# A nanobody against the flagellar protein FlgN

The target is the flagellar protein FlgN from a bacterium of the FCB group, and the sequence shown may be one domain of it. The binding site lies on helices and combines many acidic side chains with a hydrophobic patch that includes a tryptophan.

Target sequence: MLAQSKEVDVDQLVVRLIDIIEKEVSTFEQLLEMLQHQQKALVTHAVDEIEAAVDQQHSLADQTSILENARVLVVEELAEALSVDPKTLTISRLLEFMPSSDAERLAWMRESLVDIQDQIAETNRHNTLLIKQSLKYVDKTMQILSGGEDSSGAYVQSGKVEVRAASPRTVMNQVV

Starting nanobody: EVQLVESGGGLVQAGGSLRLSCVASGITISSKYMAWYRQPPGNERDWVATIHRSKTLSADSVKGRFTVSRDNAKNTLYLQMNSLEPEDTATYYCWDNPYDIWGQGTLVTVSS

Predicted starting complex, target first:
């Protein structure tokens, strides 16, 4: 029957949307775990672990982008099947065309996705601060070791300036 | 390796209660998106309930009767099943979304 075929098509698109959102949640959970691992590695100065976390961030970000594009396409297909503008297709609008339990599930999963995204943003902000503090500490250490001889100091080492005053050997012994 | 092991299934009379457990090893399940599914004899696997963080949602067929919860200290997911009906007879599976991992299942039989 044509009516049954139309309802099955929408039902199948809803199943695809649920599947995509669950995969987005999975990918974001993995990203959050990786960011939490990176935070631990930053605190313990485990350079190899920091580098591995960065590589994995790129892979997970790529996966997230693919899933977001897939979600947009399914929403566009749903909007076409429902004869509505995709930009106006909200959960409330979906209630008009699907069982309320499916719409409730979608809304709940969307809230889960937003919650994970918020935690990713917060963890990433903390990691950025940790990185900035580490860089600041390194710069200050380099400045102390290079400038510990500024007793000669007419130098206007007003933050620029260098630092050619420090011997290359002294600097290399510390940096590497 | 990552494993999910369900337990707590068995035979129970209609109107009775059971609590299912899903013990995870090799991963930490705190705060993660996890779910219970069930497969009635001869039928496809159906979604039962989901937990993410402390928020839960249950399928209409079990809403008000089944409660999903998690004990982070024991790394264990629970399904409390009350007011059981013969239609709840199924093999119940625990699912870990982040790694797409299923347990082996535990059989629940509800007699009338």
């Amino acid at each position: 029957m044509l009516a049954q075929s139309k309802e099955v098509d929408v039902d199948q698109l809803v199943v695809r949307l649920i599947d995509i959102i669950e995969k987005e949640v999975s990918t974001f959970e993995q990203l959050l775990e990786m960011l939490q691992h990176q935070q631990k590695a930053l605190v313990t100065h485990a350079v190899d672990e920091i580098e591995a976390a960065v590589d994995q961030q790129h892979s997970l970000a790529d996966q997230t982008s693919i899933l977001e594009n897939a979600r947009v396409l399914v929403v566009e297909e749903l909007a076409e099947a429902l004869s509505v503008d995709p930009k106006t297709l909200t959960i409330s609008r979906l209630l008009e065309f699907m069982p309320s339990s499916d719409a409730e599930r979608l809304a709940w999963m969307r809230e889960s996705l937003v919650d994970i995204q918020d935690q990713i943003a917060e963890t990433n902000r903390h990691n950025t601060l940790l990185i900035k503090q580490s860089l600041k500490y390194v710069d200050k250490t380099m400045q102390i070791l290079s400038g510990g001889e500024d007793s000669s100091g007419a130098y206007v080492q007003s933050g620029k300036v260098e630092v050619r005053a420090a011997s290359p050997r002294t600097v290399m012994n510390q940096v590497v | 390796e990552v494993q999910l092991v369900e337990s707590g299934g068995g035979l129970v009379q209609a109107g009775g209660s059971l609590r299912l457990s899903c013990v995870a090893s090799g991963i930490t399940i705190s705060s993660k998106y996890m779910a219970w599914y069930r497969q009635p004899p001869g039928n496809e696997r159906d979604w039962v309930a989901t937990i993410h963080r402390s928020k839960t949602l249950s399928a209409d067929s079990v809403k008000g009767r089944f409660t999903v919860s998690r004990d982070n200290a024991k790394n264990t997911l629970y399904l409390q099943m009350n007011s059981l009906e013969p239609e709840d007879t199924a093999t119940y599976y625990c699912w870990d979304n982040p790694y797409d991992i299923w347990g082996q299942g535990t059989l629940v039989t509800v007699s009338s």

Every structure and every effect on binding described here is computed, and none is measured. Residues are numbered sequentially along each chain, without an antibody numbering scheme. Each design is compared with the parent sequence, meaning the best one up to that point. Substitutions are always in the nanobody, whose binding loops are CDR1, CDR2 and CDR3.

## The CDR2 and CDR1 contacts

If p.Leu57Pro were adopted, would it be worth keeping? No, predicted binding declines sharply. Leu57 in CDR2 rests against target Glu104, Arg105 and Trp108, whereas the proline design cannot be placed on the target with confidence. Proline restricts the backbone and lacks an amide hydrogen, so it may distort this stretch. The leucine stays.

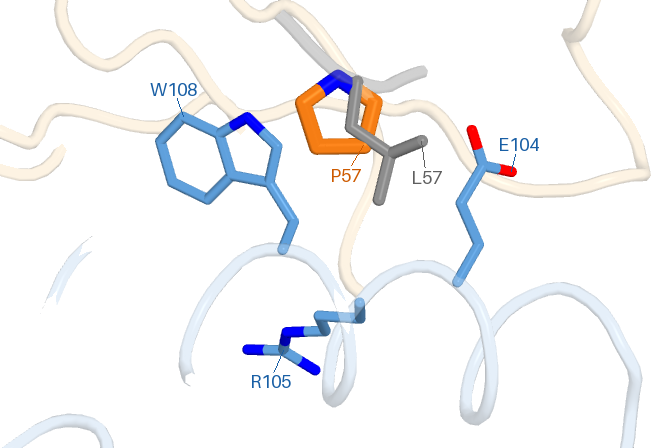
The p.Leu57Pro substitution beside target Glu104, Arg105 and Trp108, with the old side chain gray, the new one orange and target residues blue. Dashes in these pictures mark polar contacts in a single prediction; the text follows the consensus of the predictions, so the two can differ.

Does p.Lys32Arg strengthen or weaken the complex? It is predicted to strengthen it, and joins the parent sequence. Lys32 in CDR1 forms a salt bridge with target Glu33, while the arginine only grazes that residue in this model. The contacts do not explain the gain.

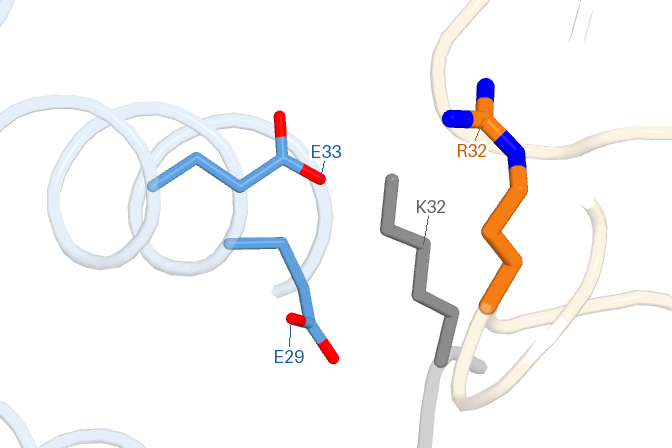
The p.Lys32Arg substitution with target Glu29 and Glu33.

Is binding worse or better with p.Lys55Arg? Better, by prediction, and it is carried forward. Lys55 in CDR2 lies against target Trp108 and forms a salt bridge with Glu111. Arginine keeps both contacts, fits more closely against Glu111, and adds hydrogen bonds to target Ser112 and the Trp108 backbone. Its broad guanidinium group can serve several partners at once, which probably accounts for the gain.

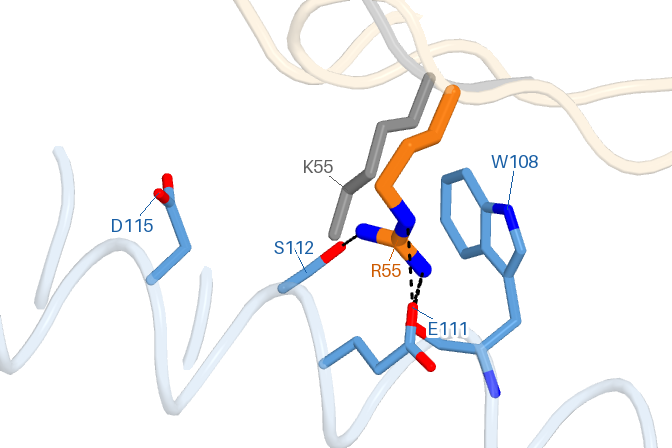
The p.Lys55Arg substitution with target Trp108, Glu111, Ser112 and Asp115.

## CDR3 and the other loops along the helices

Would p.Tyr99Trp be worth adopting? Not especially; predicted binding hardly changes. Tyrosine and tryptophan at this CDR3 position each make a hydrogen bond to target Glu33, so the larger ring adds no new contact. Tyr99 remains.

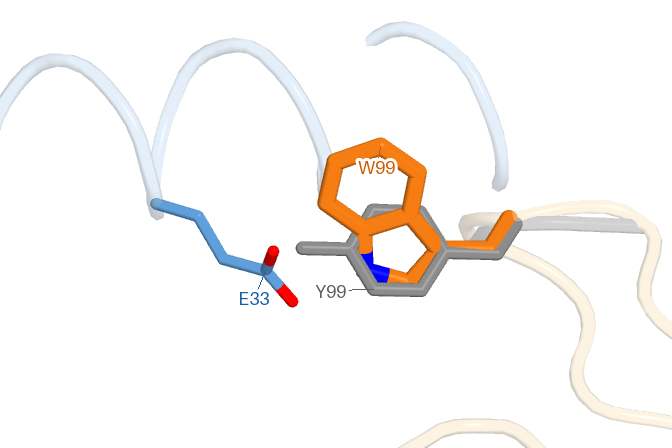
The p.Tyr99Trp substitution with target Glu33.

Does p.Thr56Met tighten or loosen the modelled complex? It does neither, and is set aside. Thr56 in CDR2 has a backbone hydrogen bond with target Trp108, which the methionine only brushes. That bond seems to contribute little.

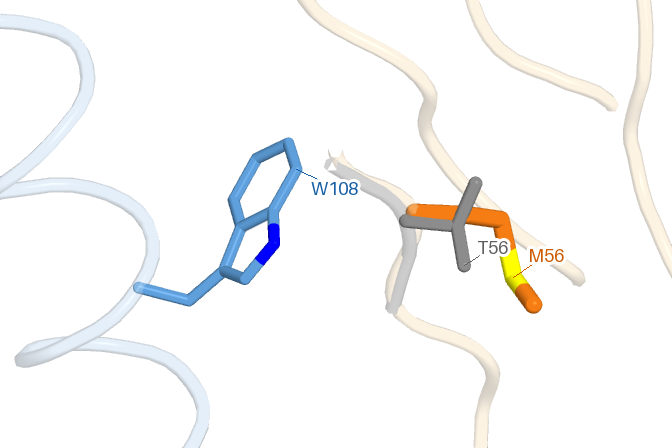
The p.Thr56Met substitution with target Trp108.

Is predicted binding worse or better with p.Pro98Phe? Better, and the parent sequence now carries it alongside Arg32 and Arg55. Pro98 in CDR3 touches target Glu29 and makes backbone hydrogen bonds with Ser26 and Gln30. Phenylalanine keeps only the Ser26 bond but spreads across Glu29, Gln30 and Glu33.

Nearby, nanobody Asn97 settles against target Glu22 and gives up some contact with Ser26, while nanobody Tyr99 loses its bond to Glu33. The greater reach of the new side chain along the helix plausibly outweighs these losses.

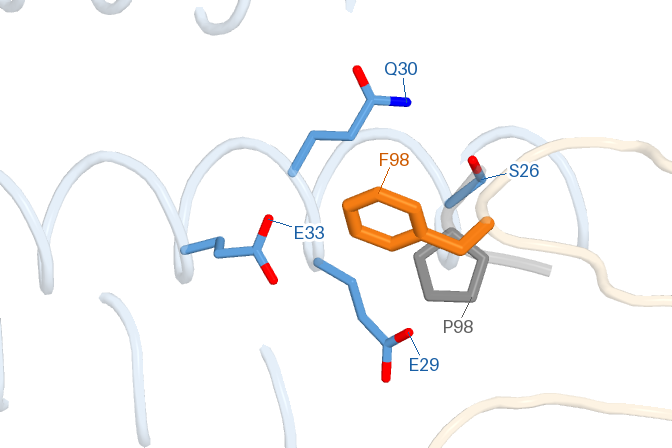
The p.Pro98Phe substitution with target Ser26, Glu29, Gln30 and Glu33.

If p.Tyr33Asp were adopted, would it help? No, computed binding falls steeply, and it is rejected. Tyr33 in CDR1 hydrogen-bonds to target Glu22 and nestles among Glu22, Val25, Trp108 and Ser112. Aspartate retains only the Val25 contact. A likely cause is the negative charge it brings into a partly hydrophobic spot near Glu22.

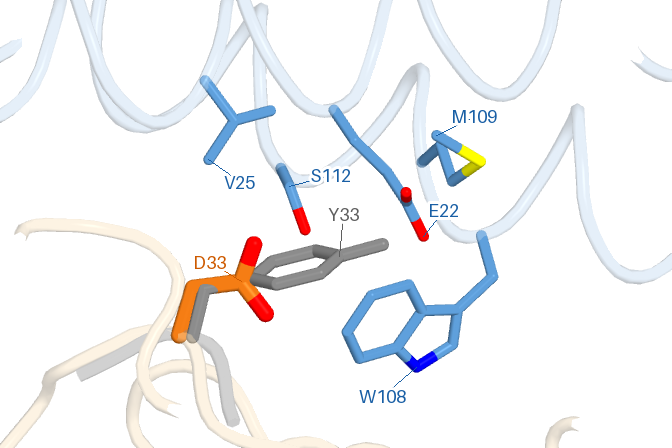
The p.Tyr33Asp substitution with target Glu22, Val25, Trp108, Met109 and Ser112.

Does p.Phe98Arg strengthen or weaken the complex? Neither, in the prediction, so Phe98 stays. Arginine keeps the contact with target Gln30 and forms a salt bridge with Glu33, but lets go of Ser26 and Glu29. Nanobody Arg32, which bridges to Glu33 in the current parent sequence, loses that bridge. The two arginines may simply compete for one partner.

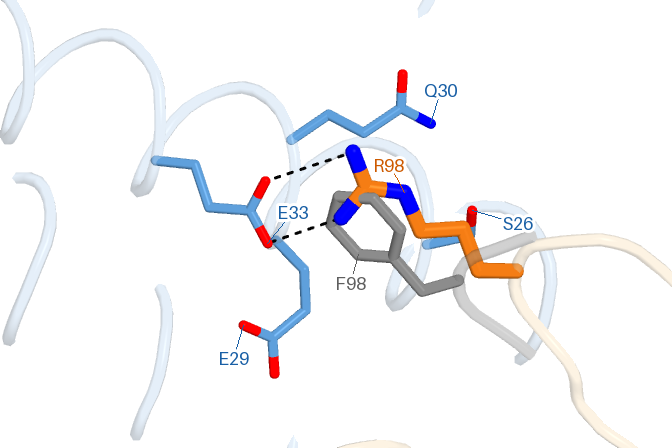
The p.Phe98Arg substitution with target Ser26, Glu29, Gln30 and Glu33.

## CDR2 from target Glu104 to Asp115

Is binding worse or better with p.Leu57Ile? It is predicted to be unchanged, and Leu57 is retained. Isoleucine covers the same target residues, Glu104, Arg105 and Trp108. Given the proline result, this position seems to accept a different hydrophobic shape provided the backbone is not constrained.

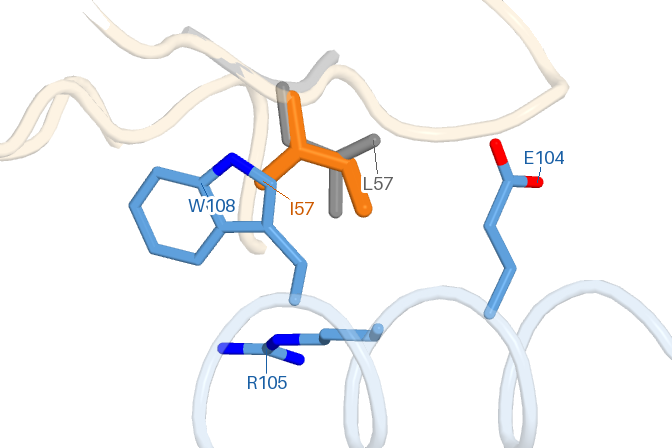
The p.Leu57Ile substitution with target Glu104, Arg105 and Trp108.

Would p.Thr56Arg be worth keeping? Not particularly; expected binding stays about level. The backbone hydrogen bond with target Trp108 persists, and the new positive charge finds no partner. The parent sequence keeps threonine.

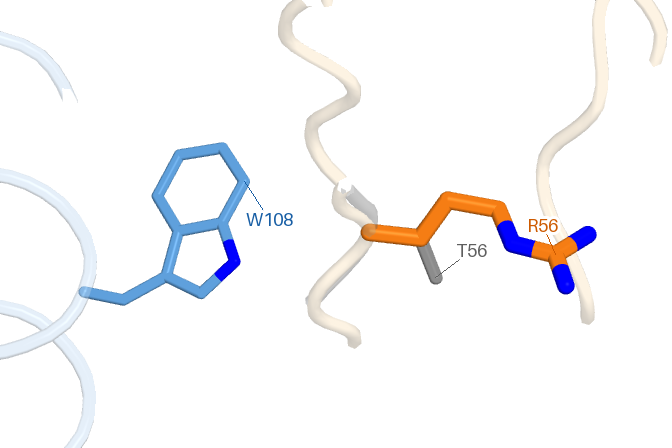
The p.Thr56Arg substitution with target Trp108.

Does p.Arg53Lys make the predicted complex stronger or weaker? Neither, and it is not taken up. Both side chains reach from CDR2 to form a salt bridge with target Asp115. Unlike at position 55, arginine shows no advantage over lysine.

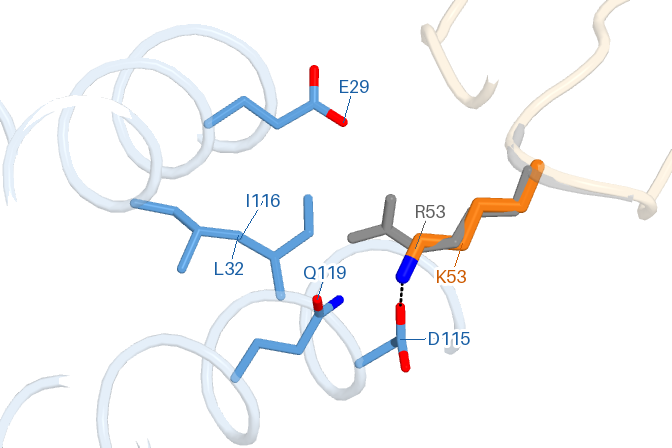
The p.Arg53Lys substitution with target residues including Asp115, Ile116 and Gln119.

Is binding worse or better with p.Thr56Met, now that the parent sequence has Phe98? The prediction is again unchanged, and Thr56 stays. This time the backbone hydrogen bond with target Trp108 survives. A contact made through the main chain plausibly leaves the side chain free to vary.

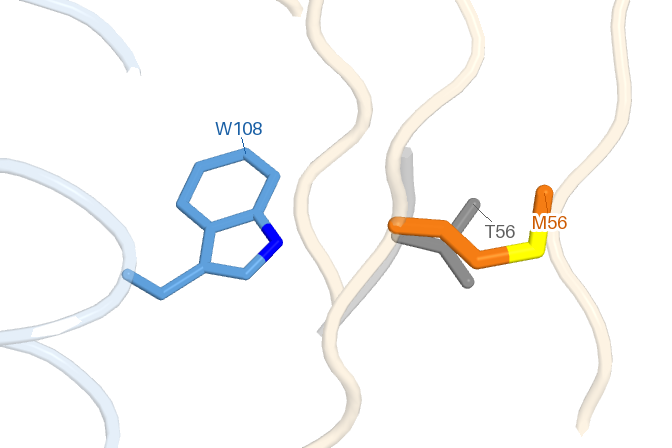
The p.Thr56Met substitution with target Trp108.

## Around target Glu29 and its neighbors

If p.Arg32Met were adopted, would binding benefit? Not really; the computed result is much the same, and Arg32 remains. Methionine gives up the salt bridge with target Glu33 and makes no lasting contact in its place. That bridge therefore looks dispensable, and is an unlikely explanation for the earlier gain over lysine.

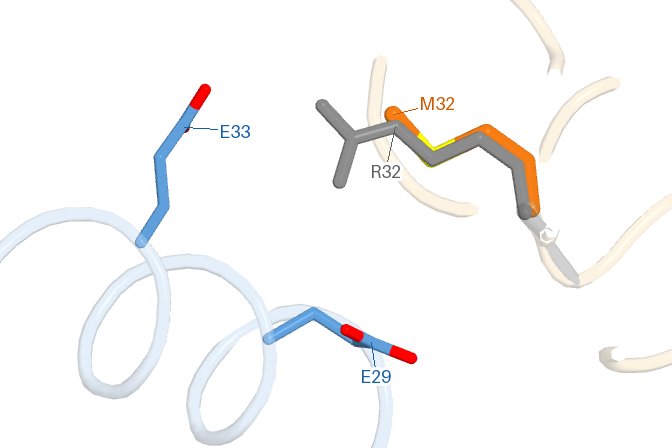
The p.Arg32Met substitution with target Glu29 and Glu33.

Does p.Arg53Gly strengthen or weaken the complex? It is predicted to do neither, and is left out. Glycine has no stable contact with the target, but nanobody Arg55 takes over the salt bridge with target Asp115. This may compensate for the missing side chain.

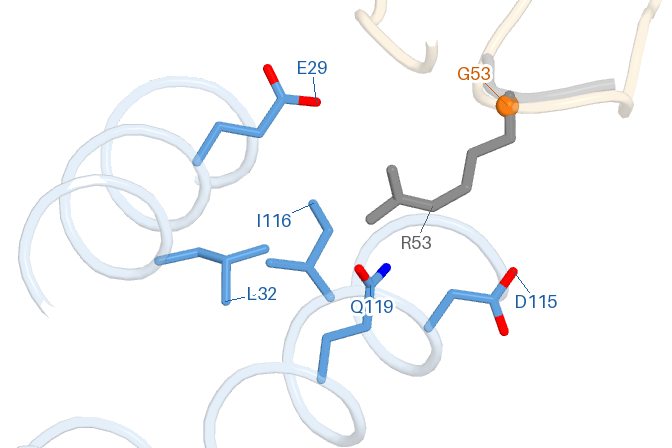
The p.Arg53Gly substitution with target residues including Asp115, Ile116 and Gln119.

Is modelled binding worse or better with p.Ser31Asn? About the same, so serine stays. Both residues sit at the fringe of the interface in CDR1, only skimming target Glu29, where a small polar exchange has little to act on.

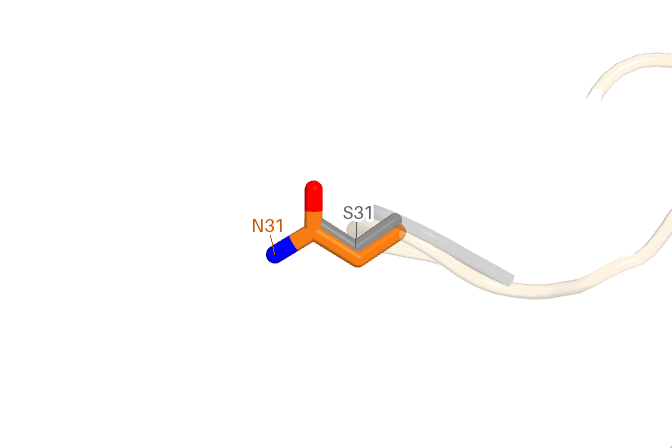
The p.Ser31Asn substitution, with no target residue close enough to be drawn.

Would p.Tyr33Ile be worth adopting? Not especially; predicted binding holds steady, and Tyr33 is kept. Isoleucine touches target Val25 and Met109 but loses the tyrosine's contacts with Glu22, Trp108 and Ser112.

The surroundings adjust. Nanobody His52 trades target Ile116 for closer contact with Val25 and Glu29, and nanobody Arg53 gains a hydrogen bond to Gln119. Nanobody Arg32 loses its bridge to Glu33, and Trp95 its contact with Glu22. Set beside aspartate, this suggests that hydrophobic character at position 33 matters more than the tyrosine's hydrogen bond.

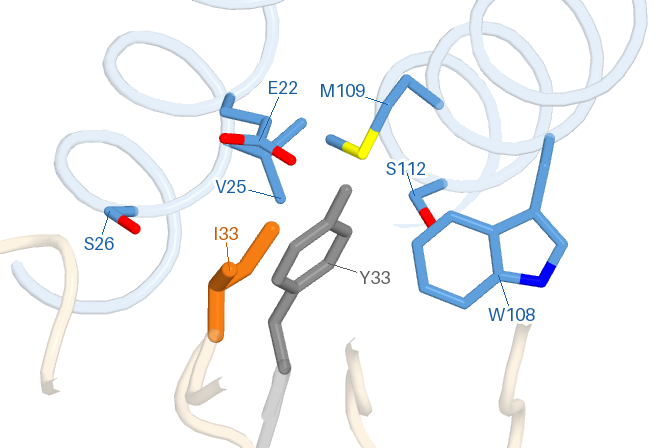
The p.Tyr33Ile substitution with target residues including Glu22, Val25, Trp108 and Met109.

Does p.Phe98Tyr tighten or loosen the complex? Neither, as computed, and phenylalanine remains. Tyrosine preserves the contacts with target Ser26, Glu29, Gln30 and Glu33 and adds a hydrogen bond to Glu33. That bond may do little more than replace one with water.

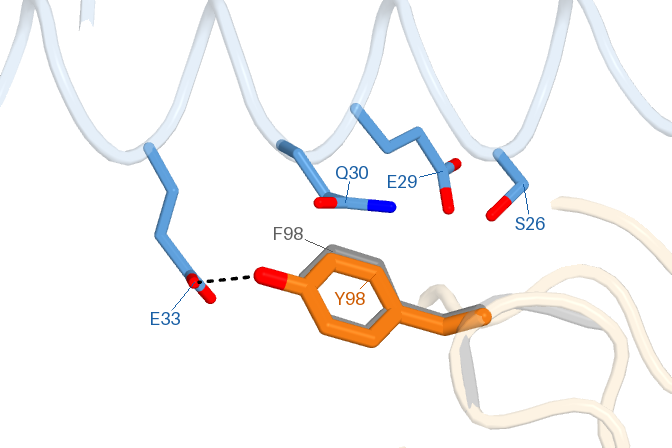
The p.Phe98Tyr substitution with target Ser26, Glu29, Gln30 and Glu33.

Is binding worse or better with p.His52Tyr? Neither, by prediction, so His52 stays in CDR2. Histidine hydrogen-bonds to target Glu29 and Ser112 and lies against Trp108, Ser112 and Ile116. Tyrosine loses the Ser112 bond and the Ile116 contact but leans on Val25 and Glu29, while nanobody Arg53 gains a bond to target Gln119. The exchanges appear to cancel.

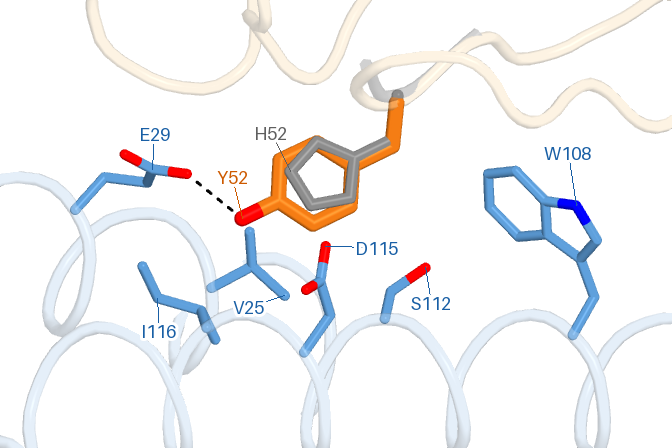
The p.His52Tyr substitution with target residues including Val25, Glu29, Trp108, Ser112 and Ile116.

## The whole interface

The best design is p.Lys32Arg/p.Lys55Arg/p.Pro98Phe. It is predicted to bind far better than the starting nanobody, and its interface is modelled with confidence.

Final nanobody: EVQLVESGGGLVQAGGSLRLSCVASGITISSRYMAWYRQPPGNERDWVATIHRSRTLSADSVKGRFTVSRDNAKNTLYLQMNSLEPEDTATYYCWDNFYDIWGQGTLVTVSS

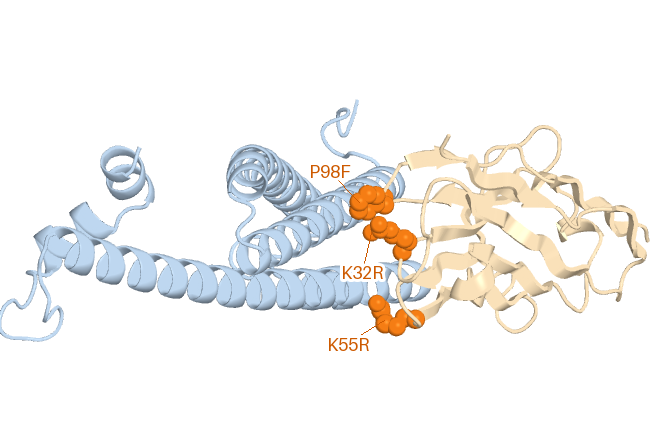
The final complex, with the target pale blue, the nanobody pale orange and the side chains that differ from the start as orange spheres.

The predictions favor a binder that covers the surface around target Val25 and Trp108. Nanobody position 33 suits tyrosine or isoleucine, position 57 leucine or isoleucine, and position 52 histidine or tyrosine. Framework Trp47 and Lys63 meet target Arg105 and Glu104, and CDR3 Trp95 and Asn97 meet Glu22, though their importance is untested.

Around that center, the predictions favor arginine at nanobody position 55, where it engages target Trp108, Glu111 and Ser112 together. Position 98 suits a large side chain that reaches Gln30 and Glu33, with phenylalanine, tyrosine and arginine doing about equally well. At position 32 arginine is preferred to lysine, although methionine matches it. Positions 31, 53, 56 and 99 tolerate the substitutions tried, and a single salt bridge or hydrogen bond at the rim seems to matter little. The changes to avoid are aspartate in the hydrophobic contact at position 33 and proline at position 57.